# Designing a minibinder against a dipteran rhodanese domain-containing protein

The target was a rhodanese domain-containing protein from Diptera.

Target sequence: MKFFTTIFVFLVGAVLINKIQMSEIEIATYEEIKDLPNHPEKLLIDVREPHELESTGKIPTSINIPLSKVKDALSNLDENDFKNTYGRTKPTKEDEIIFSCLLGGRAQKGAEAAVDLGYKNVKNYKGSWTEYAQKEGLKVE

Starting binder: QQQLSGEQRERRRREEAEFRRQGQIEYLREMIEYYDRSLRSGGKPSPKHAHHKQALAQLEQQQQ

Here is the predicted structure of the unmutated complex.
């Protein structure tokens, strides 16, 4: 079998699988997020811009990877560079990764990018900072 | 370490550009919704609200 034919068939299959997986990205709950300090093996990625976190604060245990940098961070950084940049061990493809942002829209895009890169256990905290702050009583005016 | 073909590199660049564009759209949608909620709760108007709406409209036209 020619190499290009094998790659083409494999690429078509991968596109269909990713499409199905993206429609089924699991939604993480506030309770799961609140419990993260008890689960150091799980990684919460806040994809907001840094100035947004400076303004609001952050969800405990989270790291900040702006959405535009998510694909590069999860694909191109090796374990040492990831750890040095973000302070957490780079997740394996089997590790649980949860995405958050302000209202869940950017987090969905980050989650989809992770699935496209082959990460198998990806969640979207759709409520994101807005829900977290409300439930924690952190609203500031 | 295999080098990507020229066609694969160009496809990757187009995919990366589209990802950045979709991310910017989502950022603007979230900021617009944030400002909408602030106004409904009695907050003050922000010049950024109108600016973000204009920026979103421009990006959505480029999708065409």
């Amino acid at each position: 079998m020619k190499f290009f034919t094998t790659i083409f068939v494999f690429l078509v299959g991968a596109v269909l699988i990713n499409k199905i997986q993206m429609s089924e990205i699991e939604i993480a709950t506030y309770e799961e997020i609140k419990d993260l300090p008890n689960h150091p093996e799980k990684l919460l990625i806040d994809v907001r811009e840094p100035h947004e976190l400076e303004s609001t604060g952050k969800i405990p245990t989270s790291i900040n990877i702006p959405l535009s940098k998510v694909k590069d961070a999860l694909s191109n950084l090796d374990e040492n560079d990831f750890k040095n940049t973000y302070g957490r061990t780079k997740p394996t493809k089997e590790d649980e990764i949860i995405f958050s942002c302000l209202l869940g829209g950017r987090a969905q895009k980050g989650a989809e990018a992770a699935v496209d890169l082959g990460y198998k256990n990806v969640k979207n905290y759709k409520g994101s900072w807005t829900e977290y702050a409300q439930k924690e009583g952190l609203k500031v005016e | 370490q295999q080098q990507l073909s020229g066609e694969q590199r160009e496809r990757r660049r187009r995919e990366e550009a589209e990802f950045r564009r979709q991310g910017q759209i989502e950022y603007l949608r979230e900021m617009i919704e944030y400002y909408d909620r602030s106004l409904r709760s009695g907050g003050k108007p922000s010049p950024k609200h109108a600016h973000h709406k204009q920026a979103l409209a421009q990006l959505e036209q480029q999708q065409q």

All structures and outcomes here were computed, not measured in a laboratory.

## The first helix and the target surface around Arg106

The first design changed binder Gln22 to Lys and Glu30 to Asn. In silico, its affinity was on par with that of the starting binder, which remained the incumbent, the best design so far. Glu30 had hydrogen-bonded to the target backbone from Leu103 through Arg106 and formed a salt bridge with Arg106. Asn30 instead bonded to the backbone of target Lys58, while Lys22 found no lasting partner. The binder had moved, so the tie was no evidence that an amide could do the carboxylate's job.

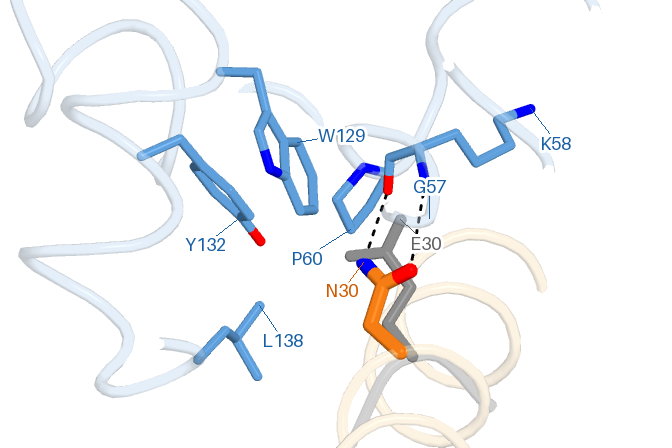
Glu30 to Asn near target Lys58 and Trp129, with the old binder laid onto the new pose (old side chain gray, new orange, target residues blue). Only one of the repeated predictions is pictured each time, with dashes for its possible hydrogen bonds; only those that persist from model to model count as bonds in the text.

Next, binder Phe19 and Glu26 both went to Gln. The predicted effect on affinity was severely detrimental. Phe19 had rested against target Leu67, Lys71 and Ala113, and Glu26 against Gly105, Arg106 and Lys109. The variant could not be placed reliably, perhaps because it lacked both a hydrophobic anchor and a negative charge beside basic residues.

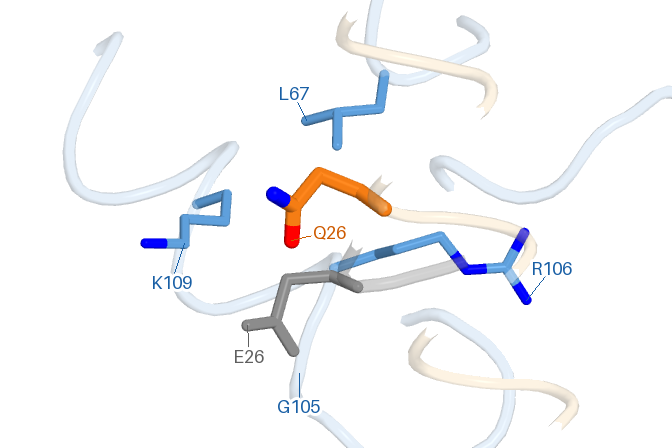
Glu26 to Gln, with target Leu67, Gly105, Arg106 and Lys109.

Following Phe19 to Gln and Glu26 to Met in the binder, modelled binding was greatly reduced. Met26 lay against target Leu67, Arg106 and Lys109, but offered the basic pair no countercharge. Gln19 only grazed target Ser68 and Asp72, giving up the ring's contacts. Either loss could have mattered.

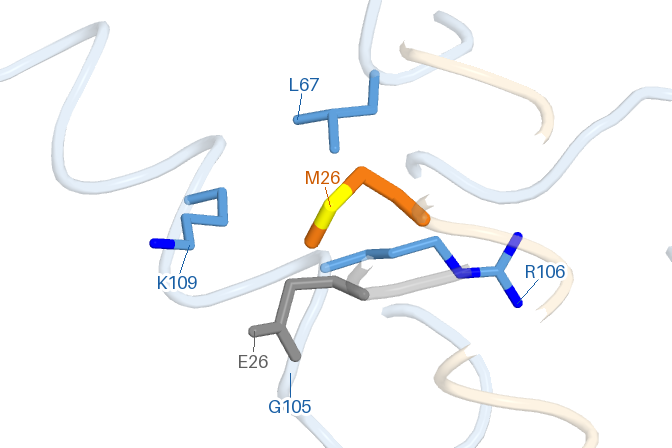
Glu26 to Met beside target Leu67, Arg106 and Lys109.

With Arg12 to Pro and Glu26 to Pro, the binder was expected to bind far less avidly. No trustworthy arrangement emerged. Arg12 had made no stable target contact, but both positions lay in the first helix, and proline lacks the amide hydrogen a helix needs. Distortion probably compounded the loss of Glu26.

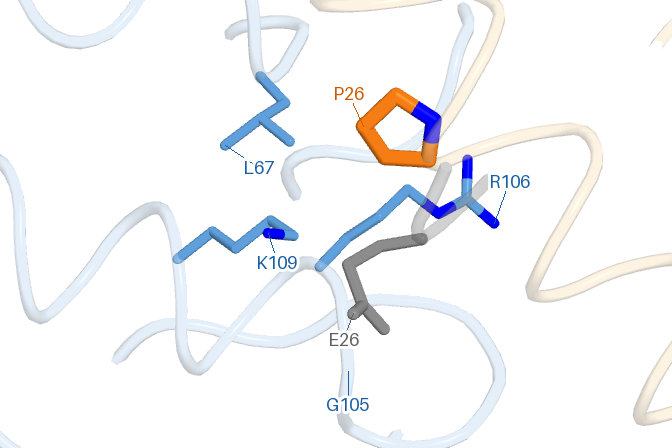
Glu26 to Pro, with target Gly105, Arg106 and Lys109.

With Gln8 to Glu and Phe19 to Lys, the binder's predicted hold loosened. Position 8 stayed clear of the target. Lys19 traded the ring's packing for a salt bridge to target Asp72, while binder Glu26 shifted from target Gly105 to Leu67. The ion pair was apparently poor compensation for nonpolar contact.

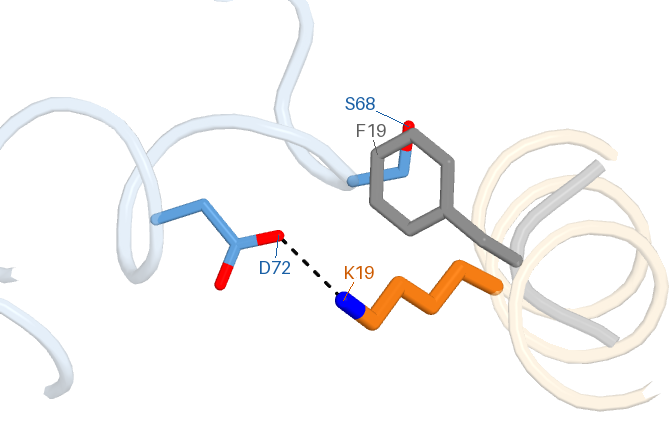
Phe19 to Lys near target Ser68 and Asp72, with the old binder laid onto the new pose.

Another design changed binder Gly23 to Asn and Glu30 to Thr. In silico, affinity declined steeply relative to the incumbent, and the binder's position became uncertain. Gly23 had skimmed target Leu67 and Arg106, where a side chain might have been crowded. Threonine, short and neutral, was unlikely to reproduce Glu30's hydrogen bonds.

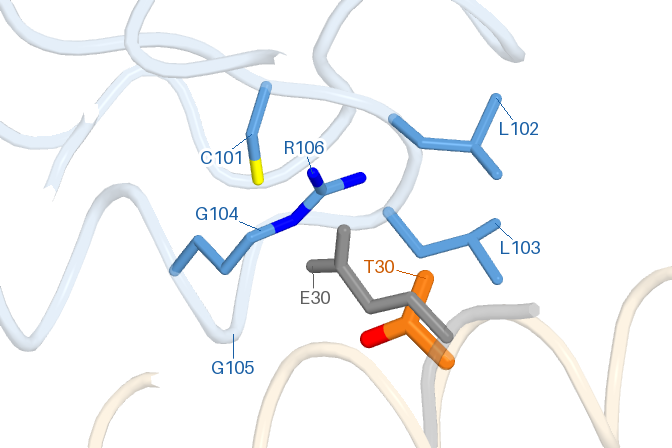
Glu30 to Thr against target Cys101 through Arg106, with the variant laid onto the earlier pose.

For binder Phe19 to Trp with Arg37 to Lys, the computed effect on affinity was detrimental. Trp19 kept the old partners, added target Ser68 and Lys109, and hydrogen-bonded to the Leu67 backbone. Lys37 still brushed target Leu103 but no longer Thr130, and binder Glu30 exchanged packing on target Leu102 for Gly105. These contacts did not readily explain the decline.

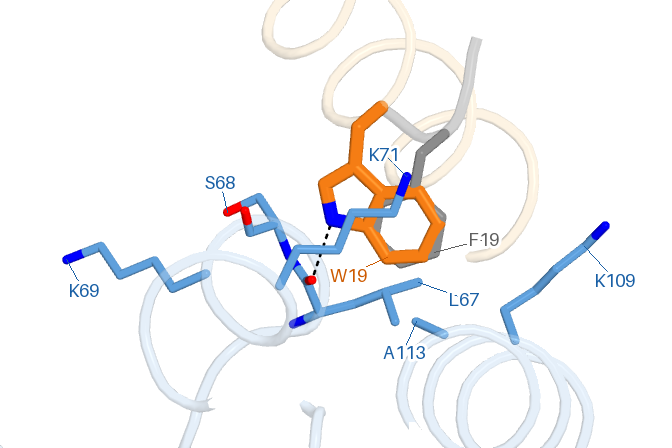
Phe19 to Trp among target Leu67, Ser68, Lys71, Lys109 and Ala113.

## The central site and its flanks at target Glu52 and Glu141

Following Met31 to His and Ser38 to Arg in the binder, predicted binding was enhanced, and this design became the incumbent. Met31 had only glanced off target Glu52 and Leu102, whereas His31 hydrogen-bonded to the former and leaned on the latter. An imidazole plausibly suited this half-polar, half-greasy spot. Arg38 made light contact with target Glu141, and binder Arg20 and Tyr34 picked up target Ser68 and Val140, respectively. Neither replacement was tested alone, so the credit belonged to the pair.

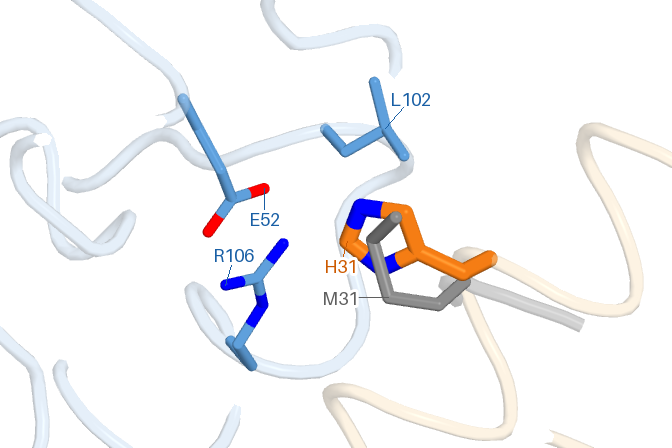
Met31 to His, with target Glu52, Leu102 and Arg106.

With its Glu26 changed to Asp and its His51 to Gln, the binder was expected to bind less avidly than the new incumbent. Position 51, on the second helix, made no sustained target contact either way. Asp26 formed a salt bridge with target Lys109 but left Gly105, and binder Phe19 lost its packing on target Leu67, Lys71 and Ala113. The shorter acid may have drawn the helix out of position.

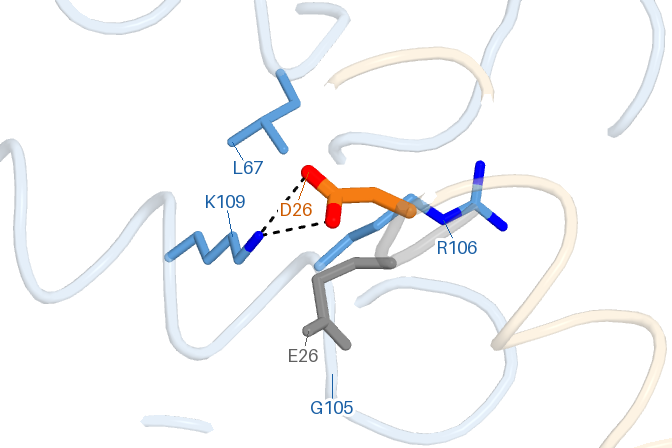
Glu26 to Asp beside target Gly105, Arg106 and Lys109.

With Glu30 to Tyr and Tyr34 to Phe, the binder's modelled hold loosened drastically. It docked differently: Tyr30 abandoned the target's Leu103 to Arg106 backbone for Thr56, Gly57, Trp129 and Leu138. Tyr34 had hydrogen-bonded to the backbone of target Glu141, whereas Phe34 lay against Leu138 and Lys139. A bulky, uncharged ring probably could not occupy the carboxylate's site.

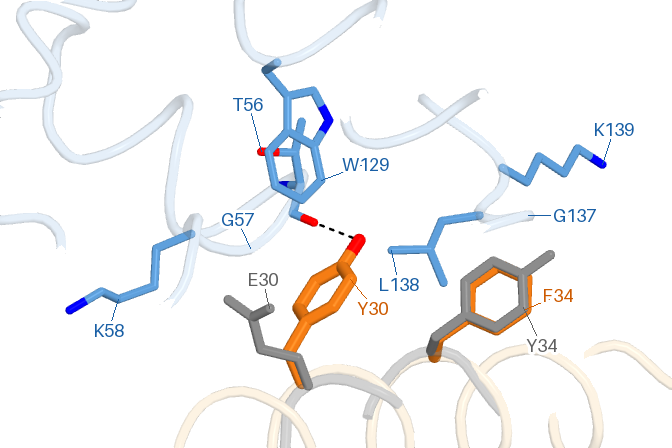
Glu30 to Tyr and Tyr34 to Phe near target Thr56, Trp129 and Leu138, with the old binder laid onto the new pose.

The next replacements were binder Phe19 to Ala and Glu30 to Asp. In silico, affinity declined relative to the incumbent. Ala19 touched only target Ser68. Asp30 retained the salt bridge to target Arg106 but none of the backbone hydrogen bonds, suggesting that reach mattered as well as charge.

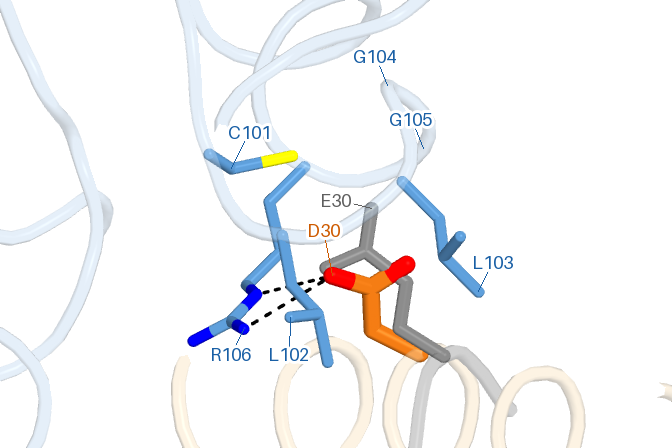
Glu30 to Asp against target Cys101 through Arg106.

For binder Gln22 to Phe with Arg38 to Lys, the predicted effect on affinity was strongly detrimental. Phe22 lost glutamine's faint contact with target Lys109, and binder Glu26 also came off that lysine. Yet Lys38 gained packing and a backbone hydrogen bond at target Glu141, so the contacts left the size of the drop unexplained.

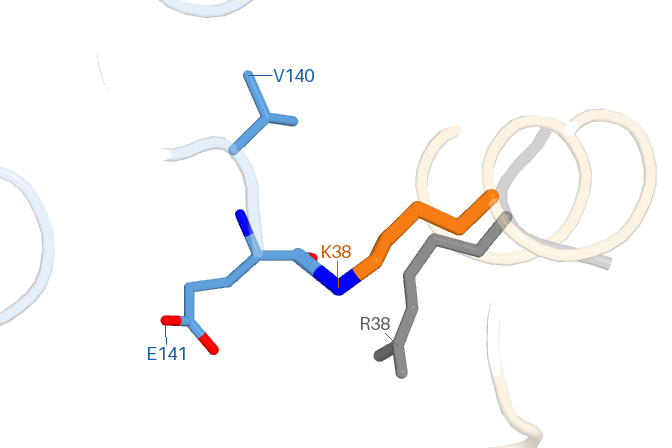
Arg38 to Lys beside target Val140 and Glu141.

Following Tyr27 to Thr and His31 to Lys in the binder, computed binding was reduced. Tyr27 had spanned target Glu52 and Arg106, but Thr27 reached only Arg106. Lys31, despite its complementary charge, lost the hydrogen bond to Glu52 and merely grazed target His51, Glu52 and Leu102. The two rings seemed to fit this flank better.

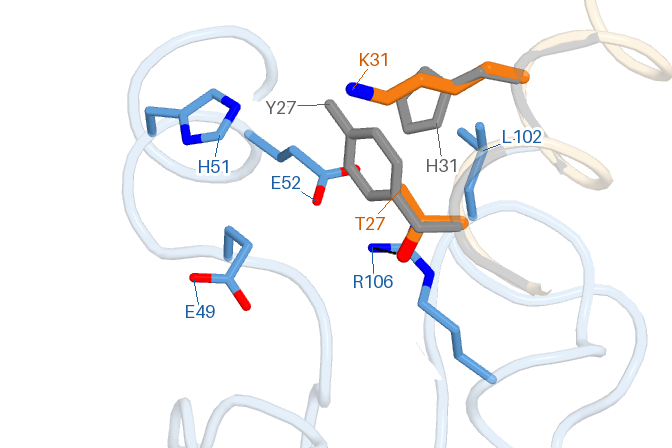
Tyr27 to Thr and His31 to Lys, with target Glu52, Leu102 and Arg106.

With its Arg38 changed to Tyr and its His51 to Gln, the binder was expected to bind more avidly, and both replacements passed into a new incumbent. Neither new side chain engaged the target steadily. Elsewhere, binder His31 gained packing on target Glu52 and binder Tyr34 on target Thr130, while binder Arg20 left target Ser68. The benefit was presumably indirect and could not be assigned to either replacement.

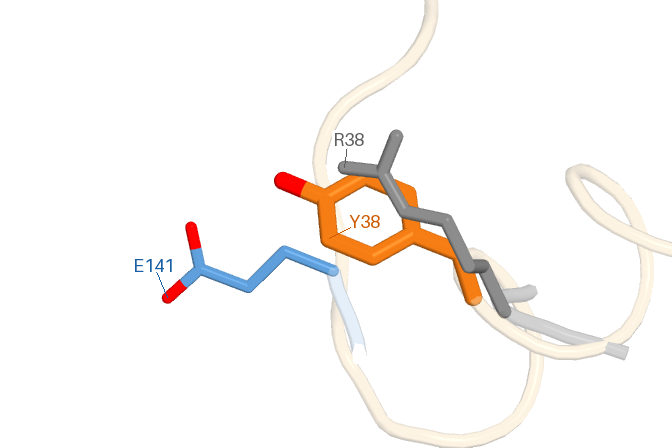
Arg38 to Tyr, shown with target Glu141.

## The helix face opposite target Leu102 to Lys109

With Glu26 to Gln and Glu30 to Asp, the binder's predicted hold loosened sharply. Gln26 kept glutamate's neighbors, though without its charge. Asp30 lost the salt bridge to target Arg106 and, of the backbone hydrogen bonds, retained only that to Gly105. Again, aspartate appeared too short to make both kinds of interaction fully.

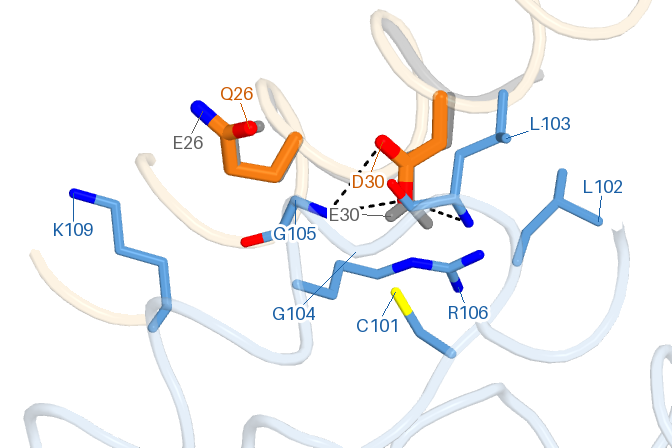
Glu30 to Asp and Glu26 to Gln, with target Cys101 through Arg106 and Lys109.

Binder Glu26 then went to Thr and Glu30 to Trp. In silico, affinity fell far below the incumbent's, and no dependable complex was found. Both acids facing target Arg106 were gone, and an indole was probably too large for the site Glu30 had filled.

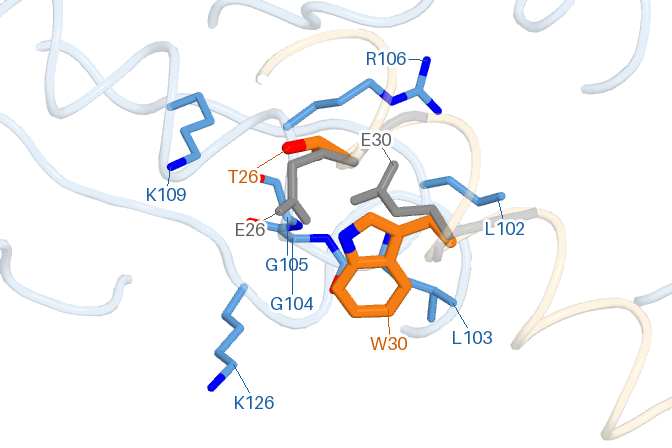
Glu30 to Trp and Glu26 to Thr near target Leu103, Arg106 and Lys109, with the variant laid onto the earlier pose.

For binder Glu26 to Ala with Tyr34 to Asp, the modelled effect on affinity was heavily detrimental. The binder had no well-defined placement, even with Glu30 intact. Tyr34 had covered target Leu102 and Thr130, a surface probably ill suited to a small acid, and alanine offered little to target Arg106 and Lys109.

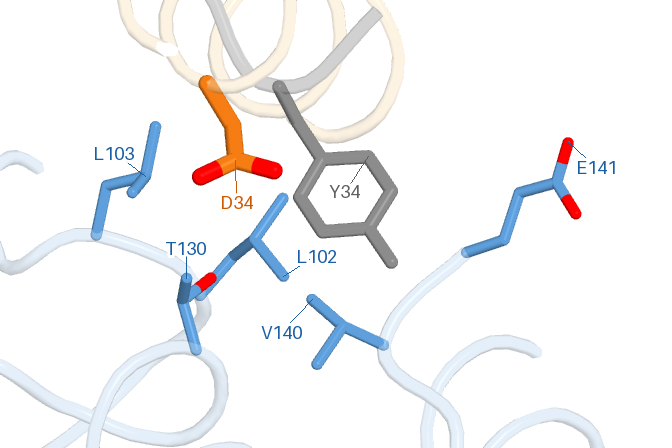
Tyr34 to Asp, with target Leu102, Thr130, Val140 and Glu141.

## The whole interface

The best design carried Met31 to His, Ser38 to Tyr (by way of Arg) and His51 to Gln. It was predicted to bind far better than the starting binder, with a confidently modelled interface.

Final binder: QQQLSGEQRERRRREEAEFRRQGQIEYLREHIEYYDRYLRSGGKPSPKHAQHKQALAQLEQQQQ

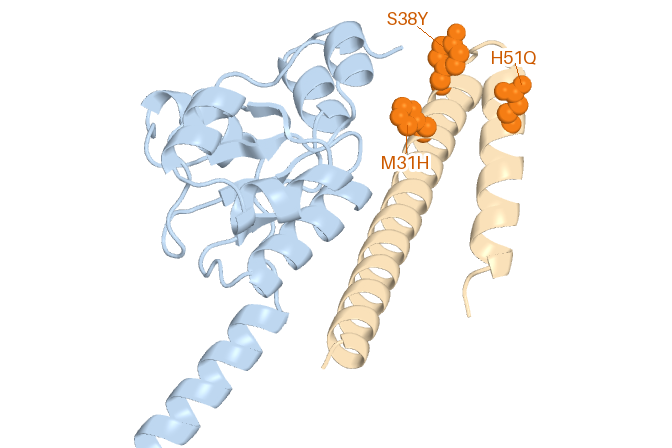
The final complex, with the target pale blue, the binder pale orange and side chains that differ from the start as orange spheres.

The predictions favored an interface carried by the binder's first helix and centered on Glu30, an acid long enough both to hydrogen-bond to the target backbone from Leu103 through Arg106 and to pair with Arg106. They favored a second glutamate, Glu26, beside target Arg106 and Lys109, and the nonpolar ring of Phe19 against target Leu67, Lys71 and Ala113. Rings also suited the flanks: Tyr27 across target Glu52 and Arg106, a hydrogen-bonding His31 at target Glu52 and Leu102, and Tyr34 over target Leu102 and Thr130. Binder Glu33 rested on target Leu103 but was never varied.

Because replacements came in pairs, these preferences remained inferences. The predictions argued against helix prolines, against exchanging Phe19 for something polar, smaller or larger, and against shortening or neutralizing either central glutamate. The only design to lose one without a predicted penalty had docked in a different way.